A nanobody against a bacterial coiled coil

The nanobody covers one side of a helix in a coiled coil domain-containing protein from Pseudomonadota, and reaches across to the nearby C-terminal end of the chain. Leucines and alanines form a nonpolar strip along this surface, bordered by charged and polar side chains.

Target sequence: MSNREAYIKKAEAQLKEWGAQIDLLKAKGENLAADTEIEFKKKLDEAEEKRAELSSYLDQLADKTDSIWDDIKDEAEEKWNTVSKTFSDFVDKFK

Starting nanobody: QLQLVESGGGLVQAGGSLRLSCTASGSVSYQGWFRQGPGKEREFVAVIAVNRGNTYYVDSVKGRFTISRDNAKNTLYLQMNSLKSEDTAVYYCAALPSSSVIRIYWGKGTRVTVSS

All structures and binding changes described here come from a computer model's assessment of predicted interfaces, and none is measured. Residues are numbered sequentially along each chain, without an antibody scheme. Each mutant carries replacements in the nanobody and is compared with the parent sequence, the best design up to that point.

The first mutant combines A95L and I104H. Ala95 only grazes target Leu24, while Ile104 rests against target Glu17, Ala20, Gln21 and Leu24. The predicted effect of the pair is to weaken binding greatly. No reliable bound arrangement emerges, so contacts cannot explain the loss or assign it to either replacement.

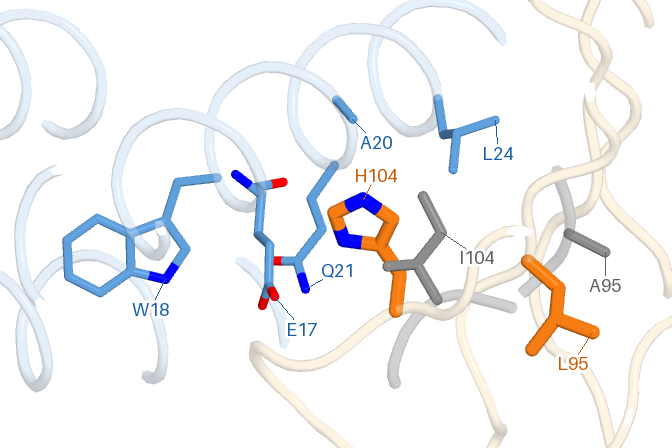
A95L and I104H near target Glu17, Gln21 and Leu24, with old side chains gray, new ones orange and target residues blue. Dashes in these pictures mark polar contacts in a single prediction; a bond that most other predictions lack is treated as absent in the text.

Y30W and L96W place two tryptophans on the nonpolar strip. Tyr30 and Leu96 both touch target Leu24 and Leu25, and Tyr30 also reaches target Ala27 and Lys28. Relative to the parent sequence, the modelled interaction is far weaker. The nanobody cannot be placed with confidence, perhaps because two indole rings need more room than the strip affords.

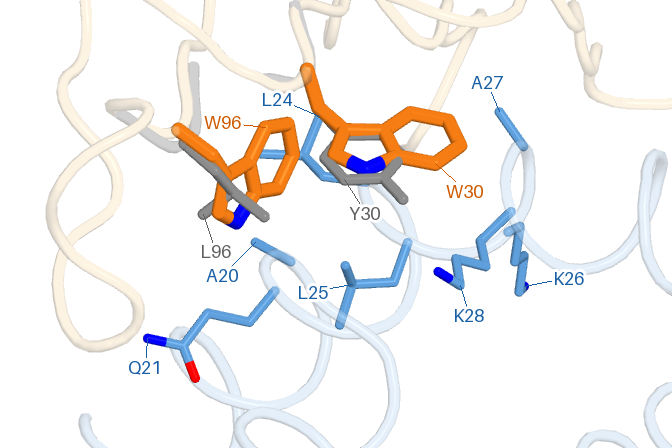
Y30W and L96W, laid onto the parent's pose, beside target Leu24, Leu25 and Lys28.

V101G and I104V trim two side chains in CDR3, the third binding loop. Val101 scarcely meets target Lys95, and Ile104 lies along the target helix from Glu17 to Leu24. In sum, the prediction is an improvement, and this mutant becomes the parent sequence. Val104 keeps the isoleucine's contacts and adds a backbone hydrogen bond to target Glu17, while the backbones of nanobody Pro97, Ser99 and Gly101 all bond to target Lys95. Smaller side chains and the flexibility of glycine may let the loop settle closer.

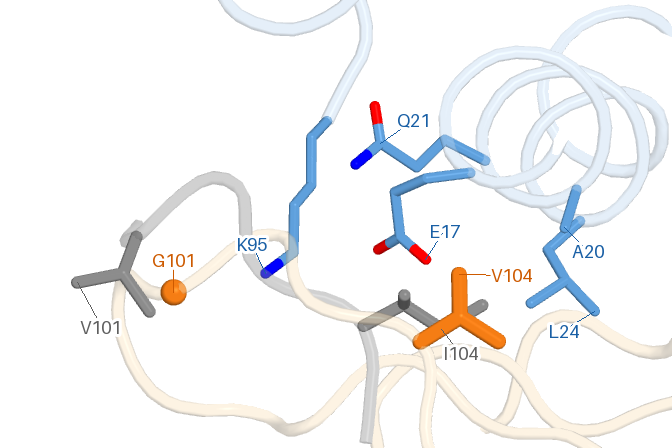
V101G and I104V with target Glu17, Gln21, Leu24 and Lys95.

N54T replaces an asparagine that hydrogen-bonds to the backbone of target Ala27 and touches target Asn31. The mutant is predicted to bind about as well as the parent sequence, which is retained. Threonine, also small and polar, keeps both contacts and adds target Glu30, while nanobody Tyr30 loses target Ala27. Gain and loss may cancel.

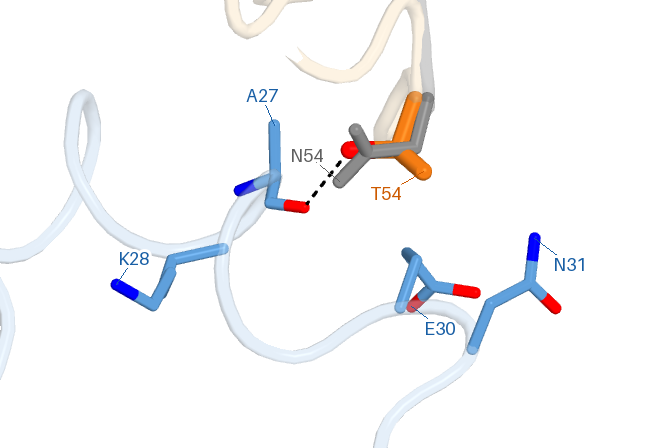
N54T beside target Ala27, Glu30 and Asn31.

V104Y puts an aromatic ring where valine meets target Glu17, Ala20, Gln21 and Leu24. Its computed effect is to weaken binding severely, and no dependable complex is found. Since this replacement stands alone, it suggests that position 104 lies too close to the helix to house a large ring.

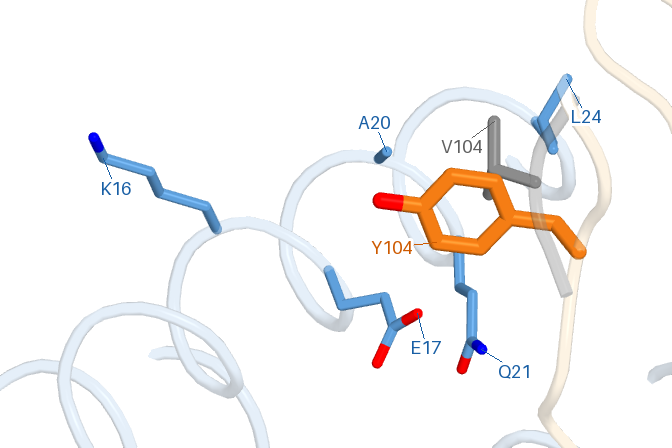
V104Y with target Glu17, Ala20, Gln21 and Leu24.

I102P and V104L come next. Ile102 touches target Gln21 and Val91 and bonds to Gln21 through its backbone, as Val104 does to target Glu17. Compared with the parent sequence, the predicted interaction is neither stronger nor weaker, and the pair is not kept. Pro102 preserves the bond to Gln21 and touches target Ser88 and Val91. Leu104 loses the bond to Glu17 and the contact with target Leu24, but new hydrogen bonds from nanobody Tyr30 to target Phe94 and from nanobody Trp106 to target Glu17 may compensate.

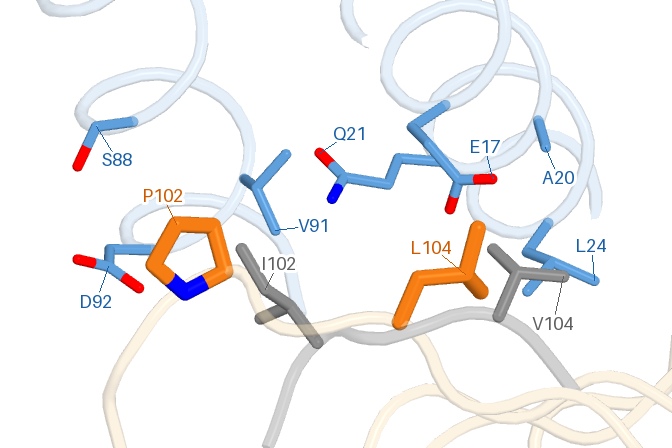
I102P and V104L with target Glu17, Gln21, Ser88 and Val91.

N54Y and A94V enlarge two residues: Asn54, bonded to the backbone of target Ala27, and Ala94, which sits against target Leu24. The computed result is a setback. Tyr54 touches target Asn31 but lacks the hydrogen bond. Val94 still meets Leu24, while nanobody Val104 parts from target Ala20. Either the missing bond or crowding by the new valine could be responsible.

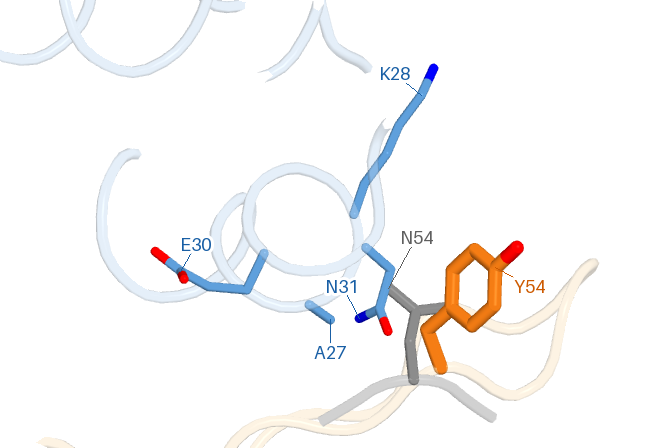
N54Y beside target Ala27, Glu30 and Asn31.

Y30I and S98R change Tyr30, which covers target Leu24, Leu25, Ala27 and Lys28, and Ser98, which has no lasting contact. This mutant is predicted to be the stronger binder and becomes the parent sequence. Ile30 gives up Ala27 and gains target Lys95, which Arg98 merely brushes. Nanobody Ala49 now reaches target Lys28, and Asn54 shifts its hydrogen bond to the backbone of target Glu30. The compact isoleucine may suit the leucine strip better, but the two contributions cannot be separated.

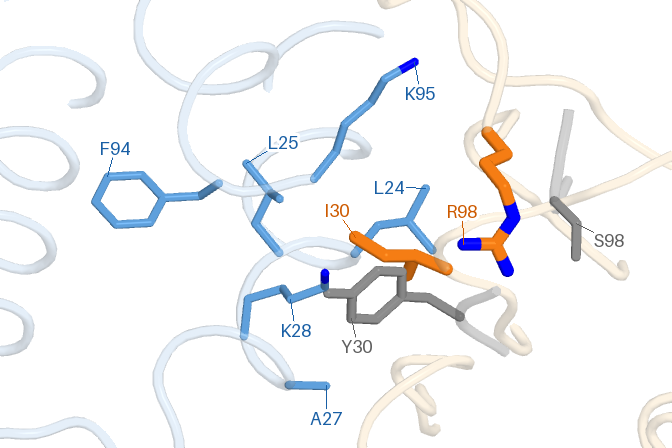
Y30I and S98R with target Leu24, Leu25, Lys28 and Lys95.

V28T and I102L are modest changes of polarity and shape. Nanobody Val28 has no consistent partner, while Ile102 touches target Ser88 and Val91 and bonds to target Gln21. What the pair does in the model is weaken binding greatly. Contacts at both positions stay the same, although nanobody Ile30 loses target Lys95 and nanobody Leu96 loses target Val91. These small shifts do not readily explain so large a drop.

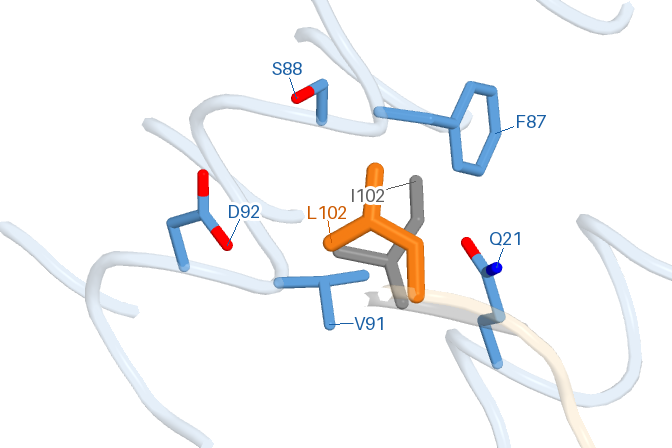
I102L near target Gln21, Ser88 and Val91.

A94M lengthens the methyl side chain that touches target Leu24. Against the parent sequence, it makes the predicted interaction much weaker, leaving no trustworthy bound structure. The space between this position and the helix is probably too shallow for methionine, however well its nonpolar character matches leucine.

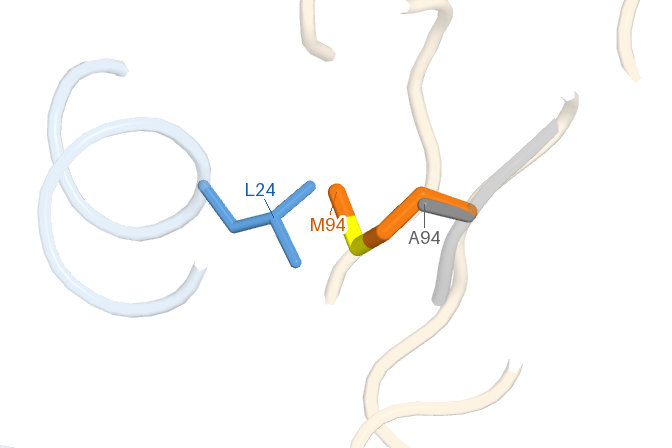
A94M, laid onto the parent's pose, facing target Leu24.

V47I adds a carbon to a residue lying on target Leu24 and Ala27, and R98S removes the arginine that brushes target Lys95. The predicted result is a large setback. Ile47 extends to target Asp23, and Ser98 still grazes Lys95, so the contacts reveal little. Crowding at position 47 is possible, as is the loss of a positive charge that helps attract this acidic target.

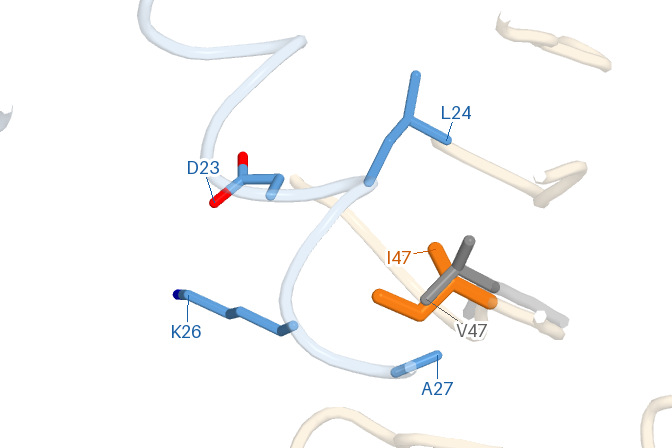
V47I against target Asp23, Leu24 and Ala27.

L96W and P97D alter adjacent CDR3 residues. Leu96 touches target Leu24, Leu25 and Val91, and the Pro97 backbone bonds to target Lys95. The mutant is expected to be a far weaker binder than the parent sequence. Trp96 trades Leu24 and Val91 for target Gln21 and Lys95, and Asp97 has no stable contact. Nanobody Ser99 also loses its bond to Lys95, and Arg98 approaches the like charge of target Lys28. Added bulk and the loss of proline's rigidity may together distort the loop.

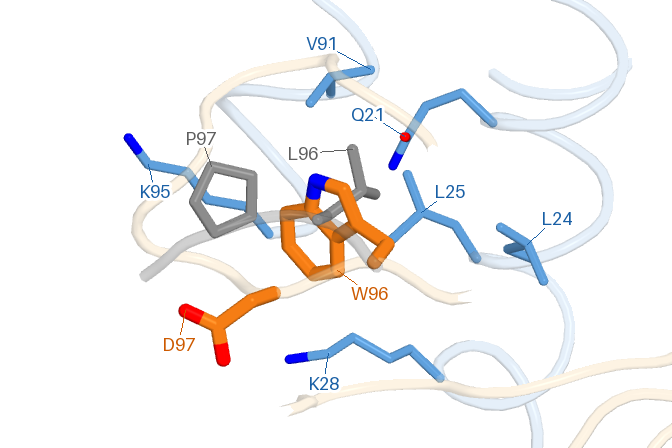
L96W and P97D with target Leu24, Lys28, Val91 and Lys95.

N54T returns in a parent sequence that now carries Ile30 and Arg98, and in which Asn54 touches target Glu30 and bonds to its backbone. Its predicted effect is to strengthen binding, and it is carried forward. Thr54 bonds to the backbone of target Ala27 and touches target Glu30 and Asn31, while nanobody Arg52 gains bonds to the target backbone at Lys28 and Glu30. The same replacement is neutral in the earlier setting, so its value seems to depend on how the surrounding residues sit.

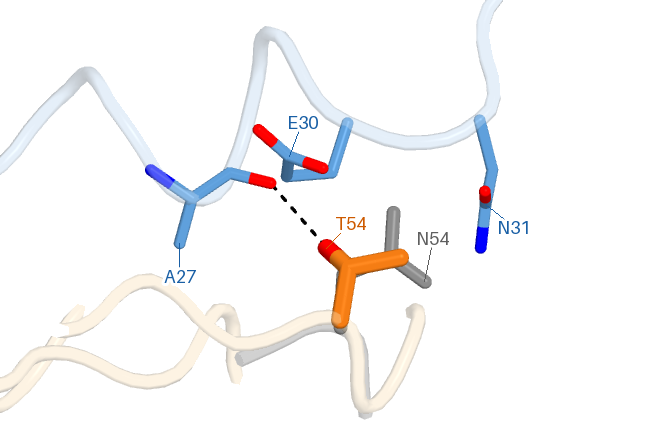
N54T with target Ala27, Glu30 and Asn31.

I30D and A94N bring polar groups to the nonpolar strip. Ile30 touches target Leu24, Leu25, Lys28 and Lys95, and Ala94 touches Leu24. The modelled interaction is about as strong as that of the parent sequence, which stays in place. Both new residues meet Leu24, and Asp30 forms a salt bridge with target Lys28. That ion pair may offset the reduced packing, which includes a lost contact between nanobody Phe34 and target Leu24.

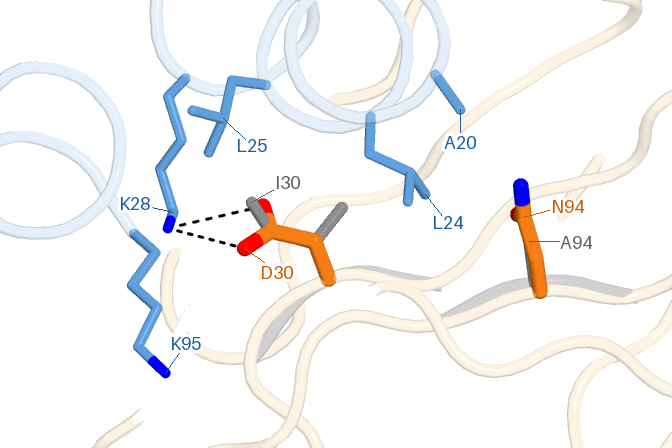
I30D and A94N near target Leu24, Leu25 and Lys28.

A94K and P97T replace the alanine against target Leu24 and the proline bonded to target Lys95. The prediction is a major setback, with no convincing placement of the nanobody. A long, charged lysine plausibly fits poorly against leucine, although this mutant alone cannot divide the loss between the replacements.

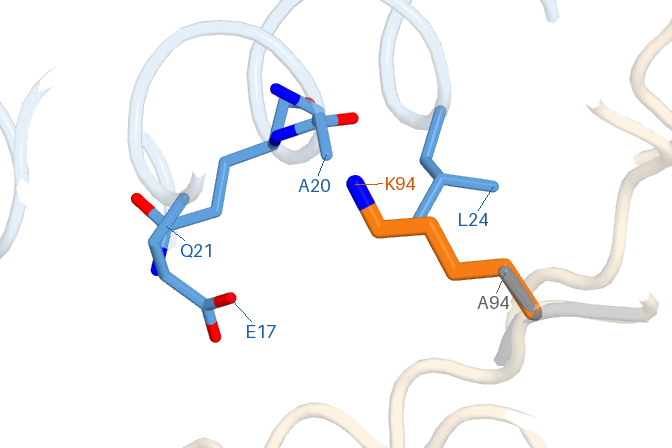
A94K, laid onto the parent's pose, near target Ala20, Gln21 and Leu24.

S29I and R52P change Ser29, in faint contact with target Lys28 and Lys95, and Arg52, which bonds to the target backbone at Lys28, Glu30 and Asn31. The mutant is computed to be the weaker binder. Ile29 rests against Lys95, but nanobody Ile30 loses that contact. Pro52 touches only Asn31, and since proline cannot donate hydrogen bonds, the loss of those made by arginine is a likely cause.

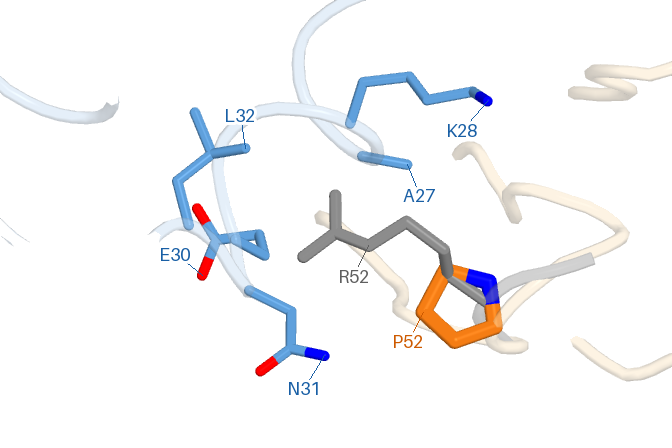
R52P beside target Lys28, Glu30 and Asn31.

R52E and L96D introduce two acids, in place of the arginine bonded to the target backbone and the leucine on target Leu24 and Val91. Their predicted effect is to weaken binding sharply. Glu52 forms a salt bridge with target Lys28, and Asp96 forms one with target Lys95, but the arginine's bonds and the leucine's nonpolar contacts disappear, as do backbone bonds from nanobody Ser99 and Val104. Ion pairs with flexible lysines apparently cannot repay those losses.

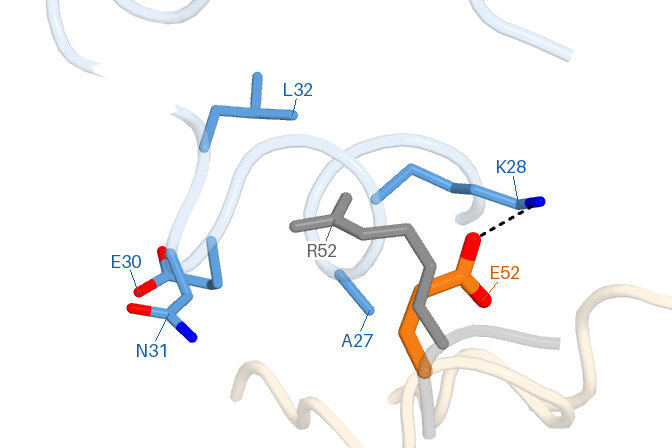
R52E with target Lys28, Glu30 and Asn31.

P97T by itself replaces the proline whose backbone bonds to target Lys95. Relative to the parent sequence, the predicted interaction is weaker. Thr97 hardly reaches Lys95, and nanobody Ile30 and Leu96 lose target Lys95 and Val91, respectively. Proline probably holds the loop in shape. The loss is milder than when A94K accompanies it, which points to that lysine as the source of the additional damage.

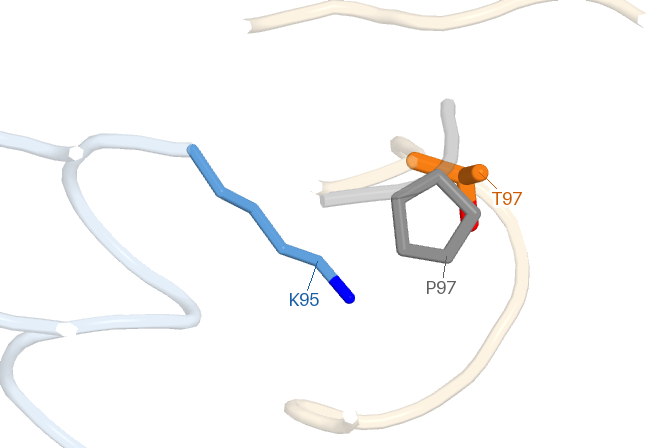
P97T beside target Lys95.

The best design overall carries Y30I, N54T, S98R, V101G and I104V. It is predicted to bind far better than the starting nanobody, and its interface is modelled with confidence.

Final nanobody: QLQLVESGGGLVQAGGSLRLSCTASGSVSIQGWFRQGPGKEREFVAVIAVNRGTTYYVDSVKGRFTISRDNAKNTLYLQMNSLKSEDTAVYYCAALPRSSGIRVYWGKGTRVTVSS

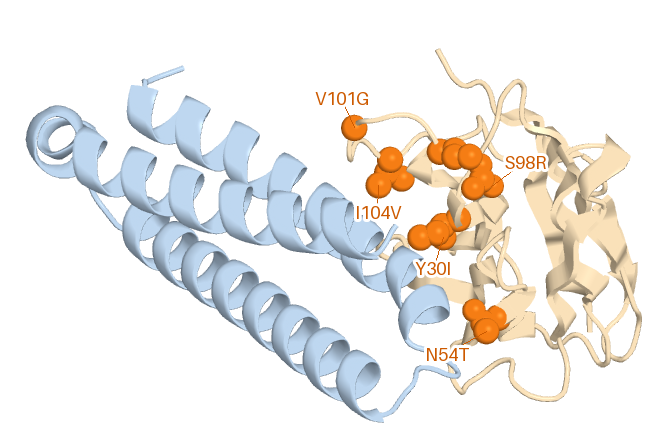
The final complex, with the target pale blue, the nanobody pale orange and the side chains that differ from the start as orange spheres.

The predictions favor a close nonpolar fit around target Leu24, supplied by nanobody Ile30, Phe34, Val47, Ala94, Leu96 and Val104. Position 94 is best kept small, position 104 compact and aliphatic, and position 96 a leucine, while position 30 is more tolerant. Hydrogen bonds secure the edges. Nanobody Arg52 and the small, polar Thr54 hold the target backbone where the helix ends, and a CDR3 containing Pro97 and Gly101 offers its own backbone to target Lys95, Gln21 and Glu17.

The predictions disfavor long or bulky side chains at the center, removal of the proline at position 97, and salt bridges gained at the expense of both packing and hydrogen bonds. Even conservative replacements of nanobody Val47 and Ile102 call for caution, although each is tested only alongside a second change.